A nanobody against an archaeal Toprim domain protein

The starting design is a nanobody (VHH) of 126 residues, modelled against a Toprim domain-containing protein from Candidatus Woesearchaeota archaeon. No experiment backs the structures or the binding outcomes described here; all are predictions.

Target: MEQLNQLKNLKNDEIIVVEGKNDMRALRKLGIDSSIFLLNNRYKSLVERSESLAKSSRVILLLDTDQKGQELTKQMQNHLKDQGVHVNTKLGKTLLRTAGCRTVESLASVLNKTG

Starting design: QVQLQESGGGLVQAGGSLRLSCAASGSDFSDNAMGWYRQAPGKEREFVAGIDWSDSTDYADSVKGRFTISRDNAKNTVYLQMNSLKPEDTAVYYCAVPALFAGLRYLRKRDGIDYWGQGTQVTVSS

In silico complex, binder last:
């Protein structure tokens, strides 16, 4: 799957943003060892989490495609763009659509069944 | 609050060994990558070694084969075993953790590190 390979080949300063640890662990099961930022990291404020991303050259937003996930994607995209961070939303949306998933945490179980 | 405390530094003769420890508190880092940097006088901090959640490791070329990084998640602690020490290894050694769940290669990005320990001095005499 091309989208999965792209996530595996990110540069050192490129970061995937997901909502929580279950999403992160699903990506790790798929062999993605890229850096991951959790939106619900409970020892940092939302502002601090956004500022940590300002150090990256590109952020890949990989969030659920339901209404809540679309709202989070728009909010984070706007915030990061205001900080001058390049944001990609297409890769995550295409991956979930191609896998037939609406949630990130289900990606590992869906994609690994075909292995 | 996240706190990192290094220990194990000291004075050692060339060819000797030291084991550094970094105890972390204030958060569980078992899903995170953790690493070591060092700073010699008049130089910038430089990457030494890193270890990720799967125990995969990365080393600066200057220490490869001589240093071994390891971790003990039950103690929330990362270790650096330093063997065959040389005078050029003389530096303050810092434990380093980014705020995000870094991939192993991200640890090489000094400005991506959010949490630093106080440092422990290693001095290698000729």
């Amino acid at each position: 799957m091309e989208q999965l390979n792209q996530l595996k080949n990110l540069k050192n300063d490129e970061i995937i943003v997901v909502e929580g640890k279950n999403d992160m662990r699903a990506l790790r099961k798929l062999g993605i060892d890229s850096s991951i930022f959790l939106l619900n990291n409970r020892y940092k404020s939302l502002v601090e989490r956004s500022e940590s991303l300002a150090k990256s050259s590109r952020v890949i937003l990989l969030l659920d495609t339901d209404q809540k996930g679309q709202e989070l994607t728009k909010q984070m995209q706007n915030h990061l763009k205001d900080q001058g961070v390049h944001v990609n939303t297409k890769l995550g949306k295409t991956l979930l659509r191609t896998a037939g998933c609406r949630t990130v945490e289900s990606l590992a179980s869906v994609l690994n069944k075909t292995g | 609050q996240v706190q990192l405390q290094e220990s194990g530094g000291g004075l050692v003769q060339a060819g000797g060994s030291l084991r550094l420890s970094c105890a972390a508190s204030g958060s569980d880092f078992s899903d995170n990558a953790m690493g070591w940097y060092r700073q010699a006088p008049g130089k910038e901090r430089e990457f030494v070694a890193g270890i990720d959640w799967s125990d995969s490791t990365d080393y600066a070329d200057s220490v490869k084969g001589r240093f071994t990084i390891s971790r003990d998640n039950a103690k929330n602690t990362v270790y650096l075993q330093m063997n065959s020490l040389k005078p050029e290894d003389t530096a303050v050694y810092y434990c380093a953790v980014p705020a995000l769940f870094a991939g192993l290669r991200y640890l090489r990005k000094r400005d991506g590190i959010d949490y630093w320990g106080q440092g422990t001095q290693v001095t290698v005499s000729s």

Numbering runs sequentially along each chain, not by an antibody scheme. CDR3 supplies most of the contact. Its L100 rests on target I15 and F37, while its F101 lies among target K21, M24, I36 and L38, with backbone hydrogen bonds to target R28 and I36. Binder G103 and D111 make backbone hydrogen bonds with target S35 and K55, respectively. Binder A99, R105 and K109 meet target K44, N12 and D13, in that order.

In CDR1, S27 touches target Y43, and D31 lies against target M24 and forms salt bridges with target K21 and R25. In CDR2, W53 leans on target R28 and D33. Every swap below is in the binder and is made on the baseline, the best design up to that point.

1. D55→G/R105→Q. The modelled interaction gets stronger, and this candidate becomes the baseline. Position 55 in CDR2 has no lasting target contact with either residue. In CDR3, R105 lay against target N12, which the shorter, neutral glutamine only grazes. Target K21 gains a salt bridge with binder D28 while losing its contacts with binder D31 and F101. These changes do not clearly explain the gain, and neither swap can be credited alone.

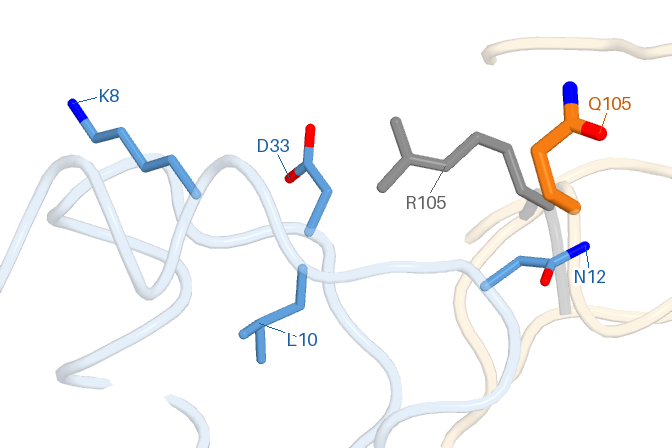
R105→Q near target K8, L10, N12 and D33, with the old side chain in gray, the new one in orange and target residues in blue. Each close-up shows one of several predicted models, with close polar atoms joined by dashes; the description keeps to bonds found in a majority of the models.

2. L100→D/D111→G. The modelled interaction becomes much weaker, and the baseline stays. In CDR3, L100 covered the nonpolar target residues I15 and F37, and D111 had a backbone hydrogen bond with target K55. The candidate has no reliable placement on the target. Putting a charge against a hydrophobic patch is a plausible cost, though glycine may also loosen the loop.

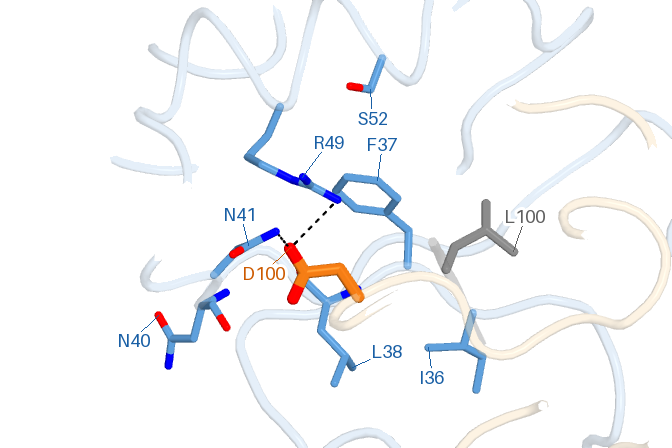
L100→D with target I36, F37, L38, N41 and R49.

3. D28→Q/G103→F. This pair greatly weakens the modelled interaction and is dropped. No dependable binding position emerges. Glutamine lacks the charge that paired D28, in CDR1, with target K21. G103 brought the CDR3 backbone close enough to hydrogen-bond with target S35, where a phenyl ring may not fit. Either swap could be responsible.

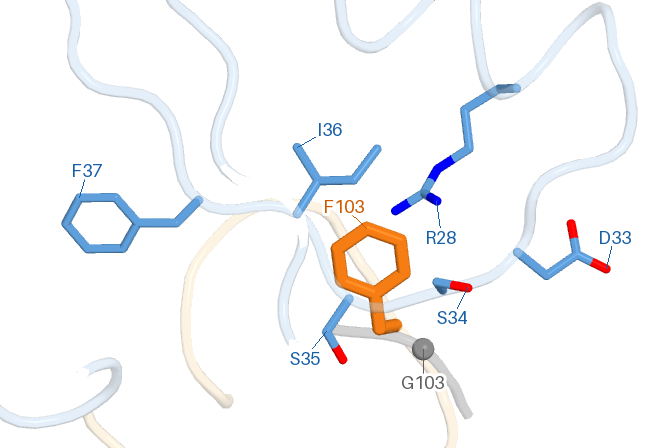
G103→F, laid onto the earlier design's pose, with target D33, S34, S35, I36 and F37.

4. D114→G. The modelled interaction is far weaker, so D114 stays. This CDR3 aspartate has no consistent target contact in the baseline, yet without it the nanobody cannot be placed with confidence. The contacts do not explain this. One possibility is that the aspartate helps hold the long loop in shape, which flexible glycine would do poorly.

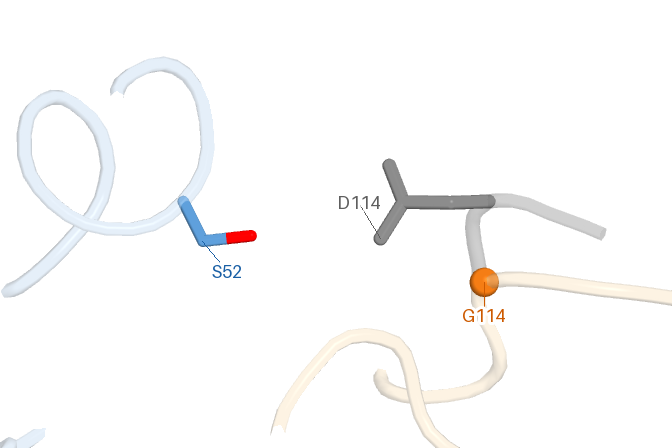
D114→G near target S52.

5. S56→R. The modelled interaction strengthens, and R56 joins the baseline. The CDR2 serine made no regular contact with the target. Arginine reaches target D33, lies against it and forms a salt bridge. As this is the only swap, the gain belongs to it, most likely because a long, positive side chain can reach a carboxylate that serine could not.

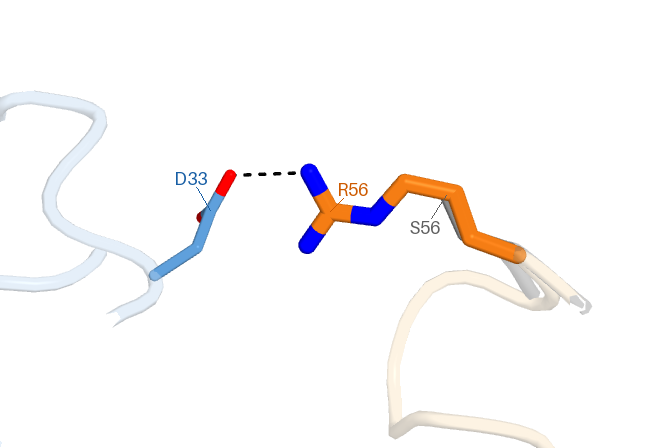
S56→R with target D33.

6. D28→L/Y115→K. A much weaker modelled interaction results, and neither swap is kept. Binder D28 rested against target K21 and paired with its charge, whereas leucine only brushes target K21 and R25. In CDR3, Y115 had a glancing contact with target K44, which lysine does not maintain. Binder K109 also loses target D13, and binder D111 loses its hydrogen bond with target K55. Removing a negative charge and adding a positive one near basic target residues may both be unfavorable.

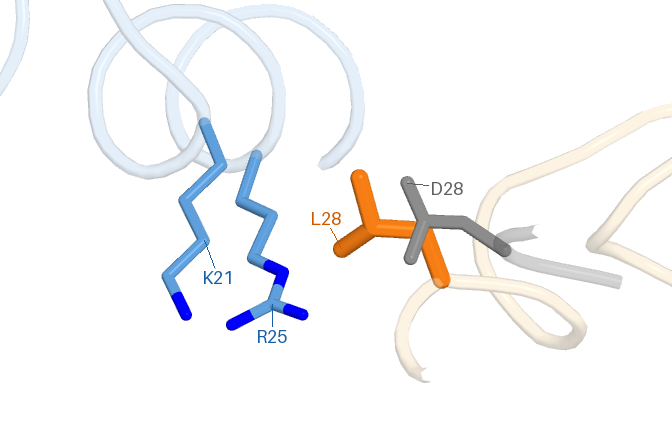
D28→L with target K21 and R25.

7. R56→K/F101→L. The modelled interaction weakens sharply, leaving the baseline in place. The candidate finds no convincing position on the target. Lysine keeps the charge of R56 but has less reach toward target D33. Leucine keeps the hydrophobic character of F101 but lacks the flat ring that sat against target M24 and L38. Both swaps look conservative, and their effects cannot be separated.

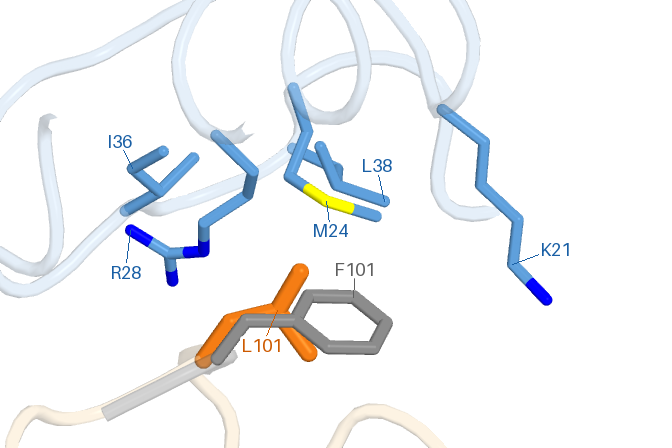
F101→L with target K21, M24, R28, I36 and L38.

8. A102→M/Y115→L. The modelled interaction gets far weaker, and the pair is set aside. Both CDR3 residues had only light contacts, A102 with target R28 and S35, and Y115 with target K44. The candidate's placement is too uncertain to show new ones. Methionine might crowd the stretch of loop that hydrogen-bonds to the target, or the tyrosine might support the loop itself.

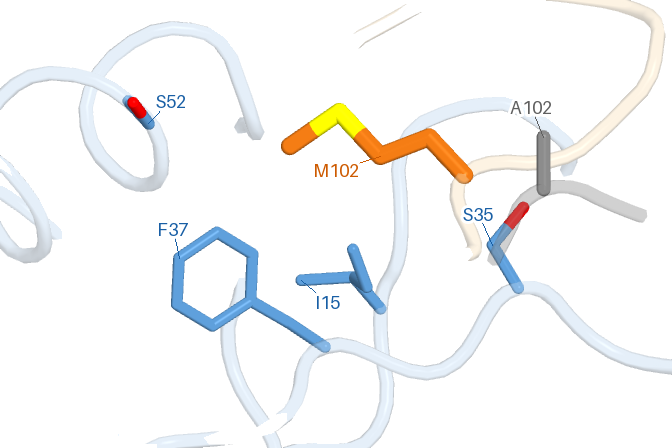
A102→M with target I15, S35, F37 and S52.

9. L100→I/D111→M. Here the modelled interaction is much weaker, and the baseline holds. Isoleucine keeps target I15 but loses target F37, perhaps because it branches closer to the backbone than leucine does. Methionine gives up the backbone hydrogen bond with target K55 and settles against target N12 and D13. Binder K109 loses target D13, and binder R56 no longer lies snugly against target D33. The loss cannot be assigned to one swap.

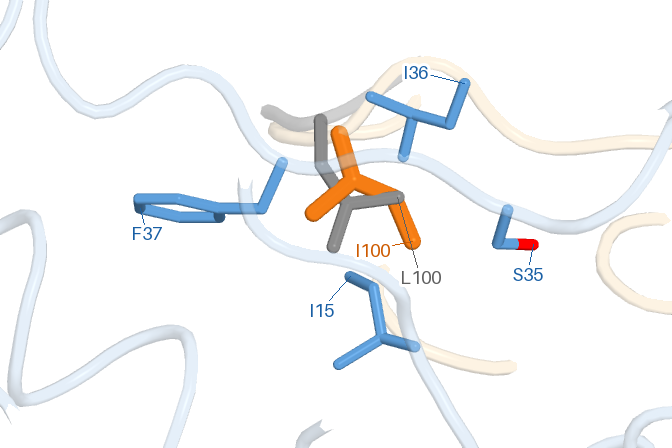
L100→I with target I15, S35, I36 and F37.

10. R56→V/Y106→F. The swaps make the modelled interaction far weaker and are discarded. No trustworthy arrangement of the complex is found. Valine is too short and lacks the charge to replace the salt bridge from R56 to target D33. In CDR3, Y106 lies against target I15 and S35, and phenylalanine keeps its ring without the hydroxyl. With R56 also gone, the value of that hydroxyl remains unknown.

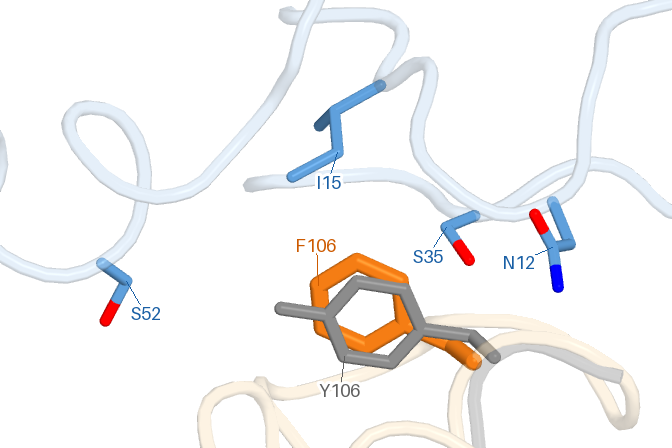
Y106→F, laid onto the earlier design's pose, with target N12, I15, S35 and S52.

11. F101→W/G103→D. A large weakening of the modelled interaction follows, so the baseline is unchanged. The nanobody no longer docks reliably. Both swaps enlarge residues in the CDR3 segment whose backbone bonds to target R28, S35 and I36. Tryptophan may be too big for the space by target M24 and L38, and aspartate adds bulk and charge where there was no side chain.

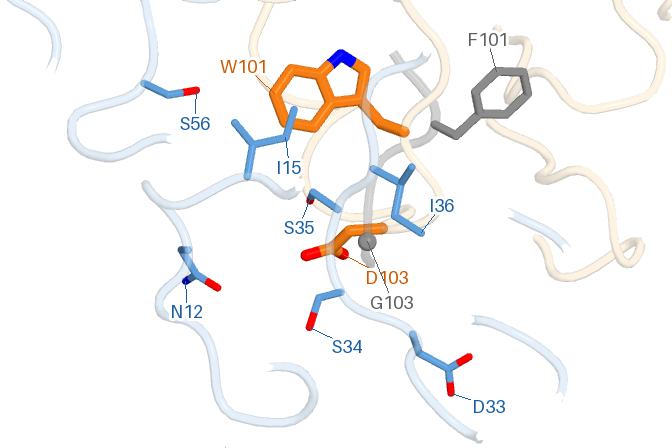
F101→W/G103→D with target I15, D33, S34, S35 and I36.

12. L100→D. The modelled interaction becomes far weaker, and leucine is retained. The nanobody shifts. Aspartate leaves target I15, touches target F37 and L38, hydrogen-bonds to target N41 and forms a salt bridge with target R49. Binder R56 gains a hydrogen bond to the backbone of target D33, binder Y106 gains one to target S56, and binder F101 meets target K21. However, binder D28 loses its salt bridge, and binder W53 and R56 lose their close fit against target D33. The new polar contacts apparently cannot make up for leucine's hydrophobic fit.

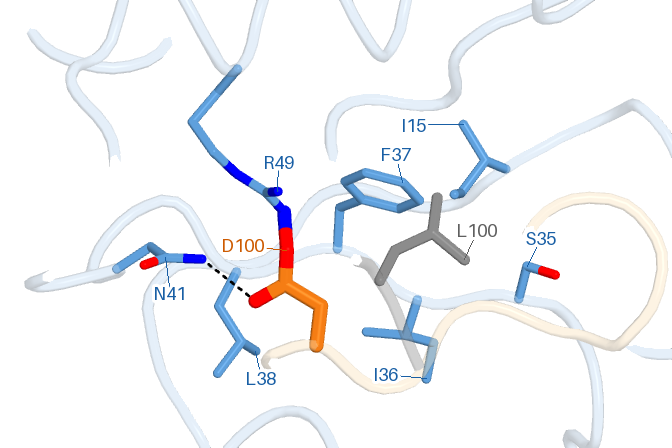
L100→D with target I15, F37, L38, N41 and R49.

13. F101→L/D114→N. The modelled interaction again gets much weaker, and the pair is not carried forward. There is no credible placement to inspect. Leucine removes the ring beside target M24 and L38. In the present baseline, binder D114 forms a salt bridge with target K55, which neutral asparagine cannot reproduce. Either loss could account for the result.

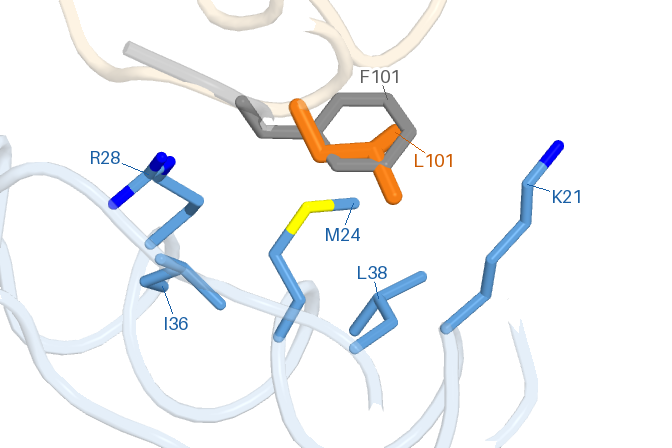
F101→L with target K21, M24, R28, I36 and L38.

14. A102→V/Y106→E. Together these leave the modelled interaction far weaker, and the baseline stands. The position of the nanobody becomes uncertain. Valine adds a branch where alanine only skimmed target R28 and S35. Glutamate replaces an aromatic ring with a charge beside nonpolar target I15. Both are plausible strains on CDR3.

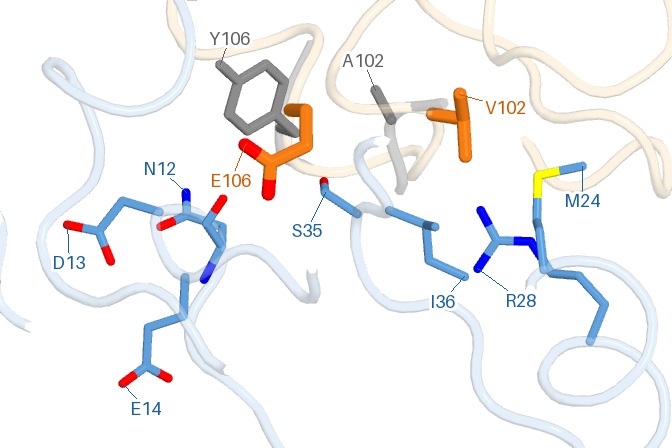
A102→V/Y106→E, laid onto the earlier design's pose, with target N12, D13, E14, R28, S35 and I36.

15. Y106→R. The modelled interaction weakens greatly, so tyrosine stays. This swap alone is enough to leave the nanobody without a well-defined position. Tyrosine's fit against target I15 and S35, or its support of the loop, seems to be something a flexible, charged side chain cannot supply. That reading also agrees with the glutamate candidate.

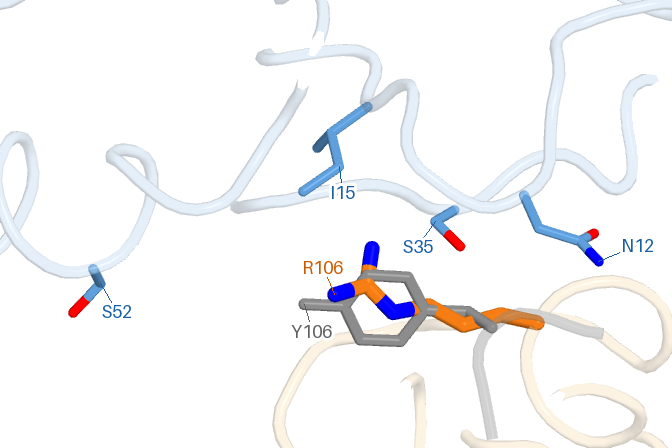
Y106→R with target N12, I15, S35 and S52.

16. A102→H. The modelled interaction gets weaker, and alanine is kept. The nanobody shifts, and histidine takes up contacts typical of binder F101: it lies against target M24, I36 and L38, with backbone hydrogen bonds to target R28 and I36. Binder L100 leaves target I15, meets target N41 and bonds backbone to backbone with target L38. Binder R56 trades its salt bridge for a hydrogen bond to the backbone of target D33, and binder D28 loses its salt bridge with target K21. The larger residue appears to slide the loop into a less favorable register.

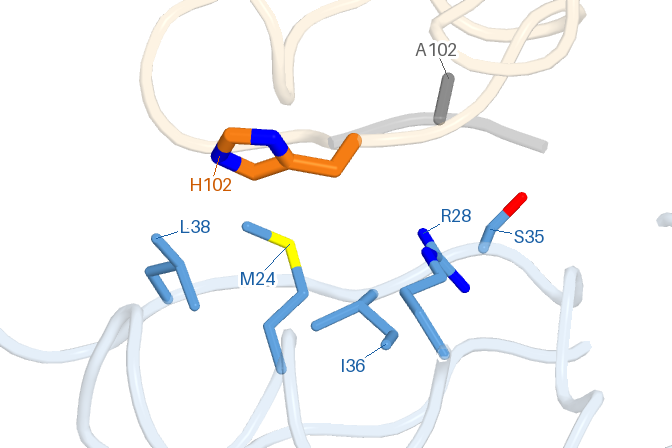
A102→H with target M24, R28, S35, I36 and L38.

17. A33→P/L100→D. The modelled interaction is much weaker, and both swaps are rejected. The candidate has no dependable binding position. Binder A33, in CDR1, had no persistent target contact, though proline could alter the backbone there. Aspartate in place of the leucine on target I15 and F37 is already costly alone, so the result says little about proline.

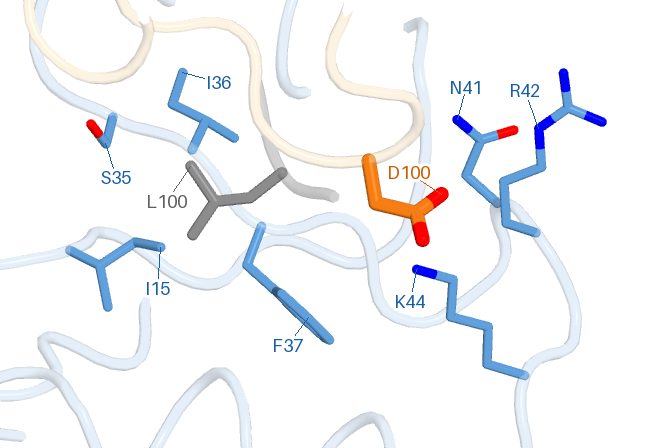
L100→D with target I15, F37, N41, R42 and K44.

18. N32→D/D111→W. The modelled interaction gets stronger, and this candidate becomes the baseline. Position 32 in CDR1 makes no sustained target contact before or after. At 111, tryptophan replaces the backbone hydrogen bond to target K55 with broad contact against target D13, S52 and K55. Binder F101 regains target K21, while binder D28 loses its salt bridge there. The large ring probably covers this surface well, but the added negative charge in CDR1 may also help, and neither swap is tested alone.

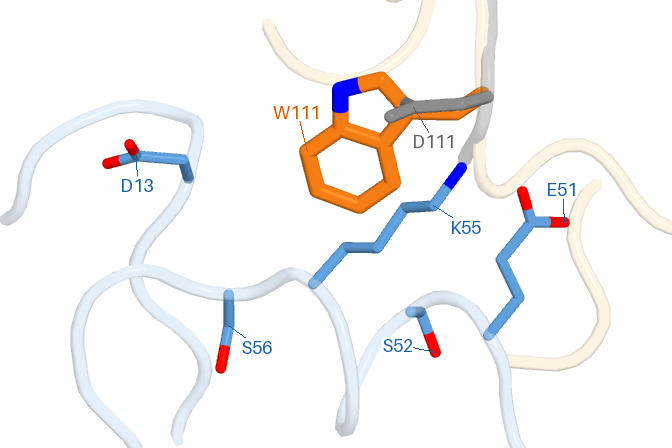
D111→W with target D13, E51, S52, K55 and S56.

The best design overall is candidate 18, carrying N32→D/D55→G/S56→R/R105→Q/D111→W. Its modelled interaction is far stronger than that of the starting design, and its interface is predicted with confidence.

Final design: QVQLQESGGGLVQAGGSLRLSCAASGSDFSDDAMGWYRQAPGKEREFVAGIDWSGRTDYADSVKGRFTISRDNAKNTVYLQMNSLKPEDTAVYYCAVPALFAGLQYLRKRWGIDYWGQGTQVTVSS

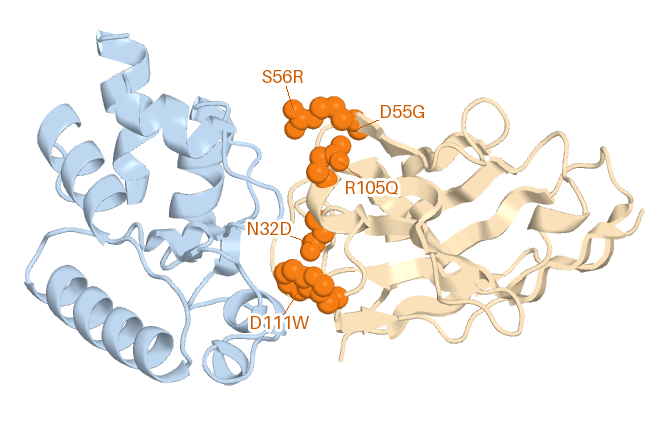
The whole final complex, with the target in pale blue, the binder in pale orange and the side chains that differ from the start as orange spheres.

The predictions favor a binder whose CDR3 lies closely along the target strand containing I36, F37 and L38. Leucine at 100 covers target F37, and phenylalanine at 101 sits among target K21, M24 and L38. Backbone hydrogen bonds from binder A99, F101 and G103 to target N41, R28, I36 and S35 secure this segment. Small residues at 102 and 103 are preferred, although the evidence for G103, as for F101, comes only from paired swaps.

Around this core, the models favor aspartate at 31 for target K21 and R25, tryptophan at 53 against target R28 and D33, and arginine at 56 to pair with target D33. The arginine is the only gain traced to a single swap. Binder K109 meets target N12 and D13, and tryptophan at 111, introduced alongside D32, spans target D13, S52 and K55. The salt bridge from binder D28 appears dispensable.

The predictions argue against aspartate at 100, extra bulk at 102, a charged replacement for Y106 and glycine at 114. They also suggest caution with residues that seem to have little contact, and with new polar bonds that come at the cost of shifting the hydrophobic core.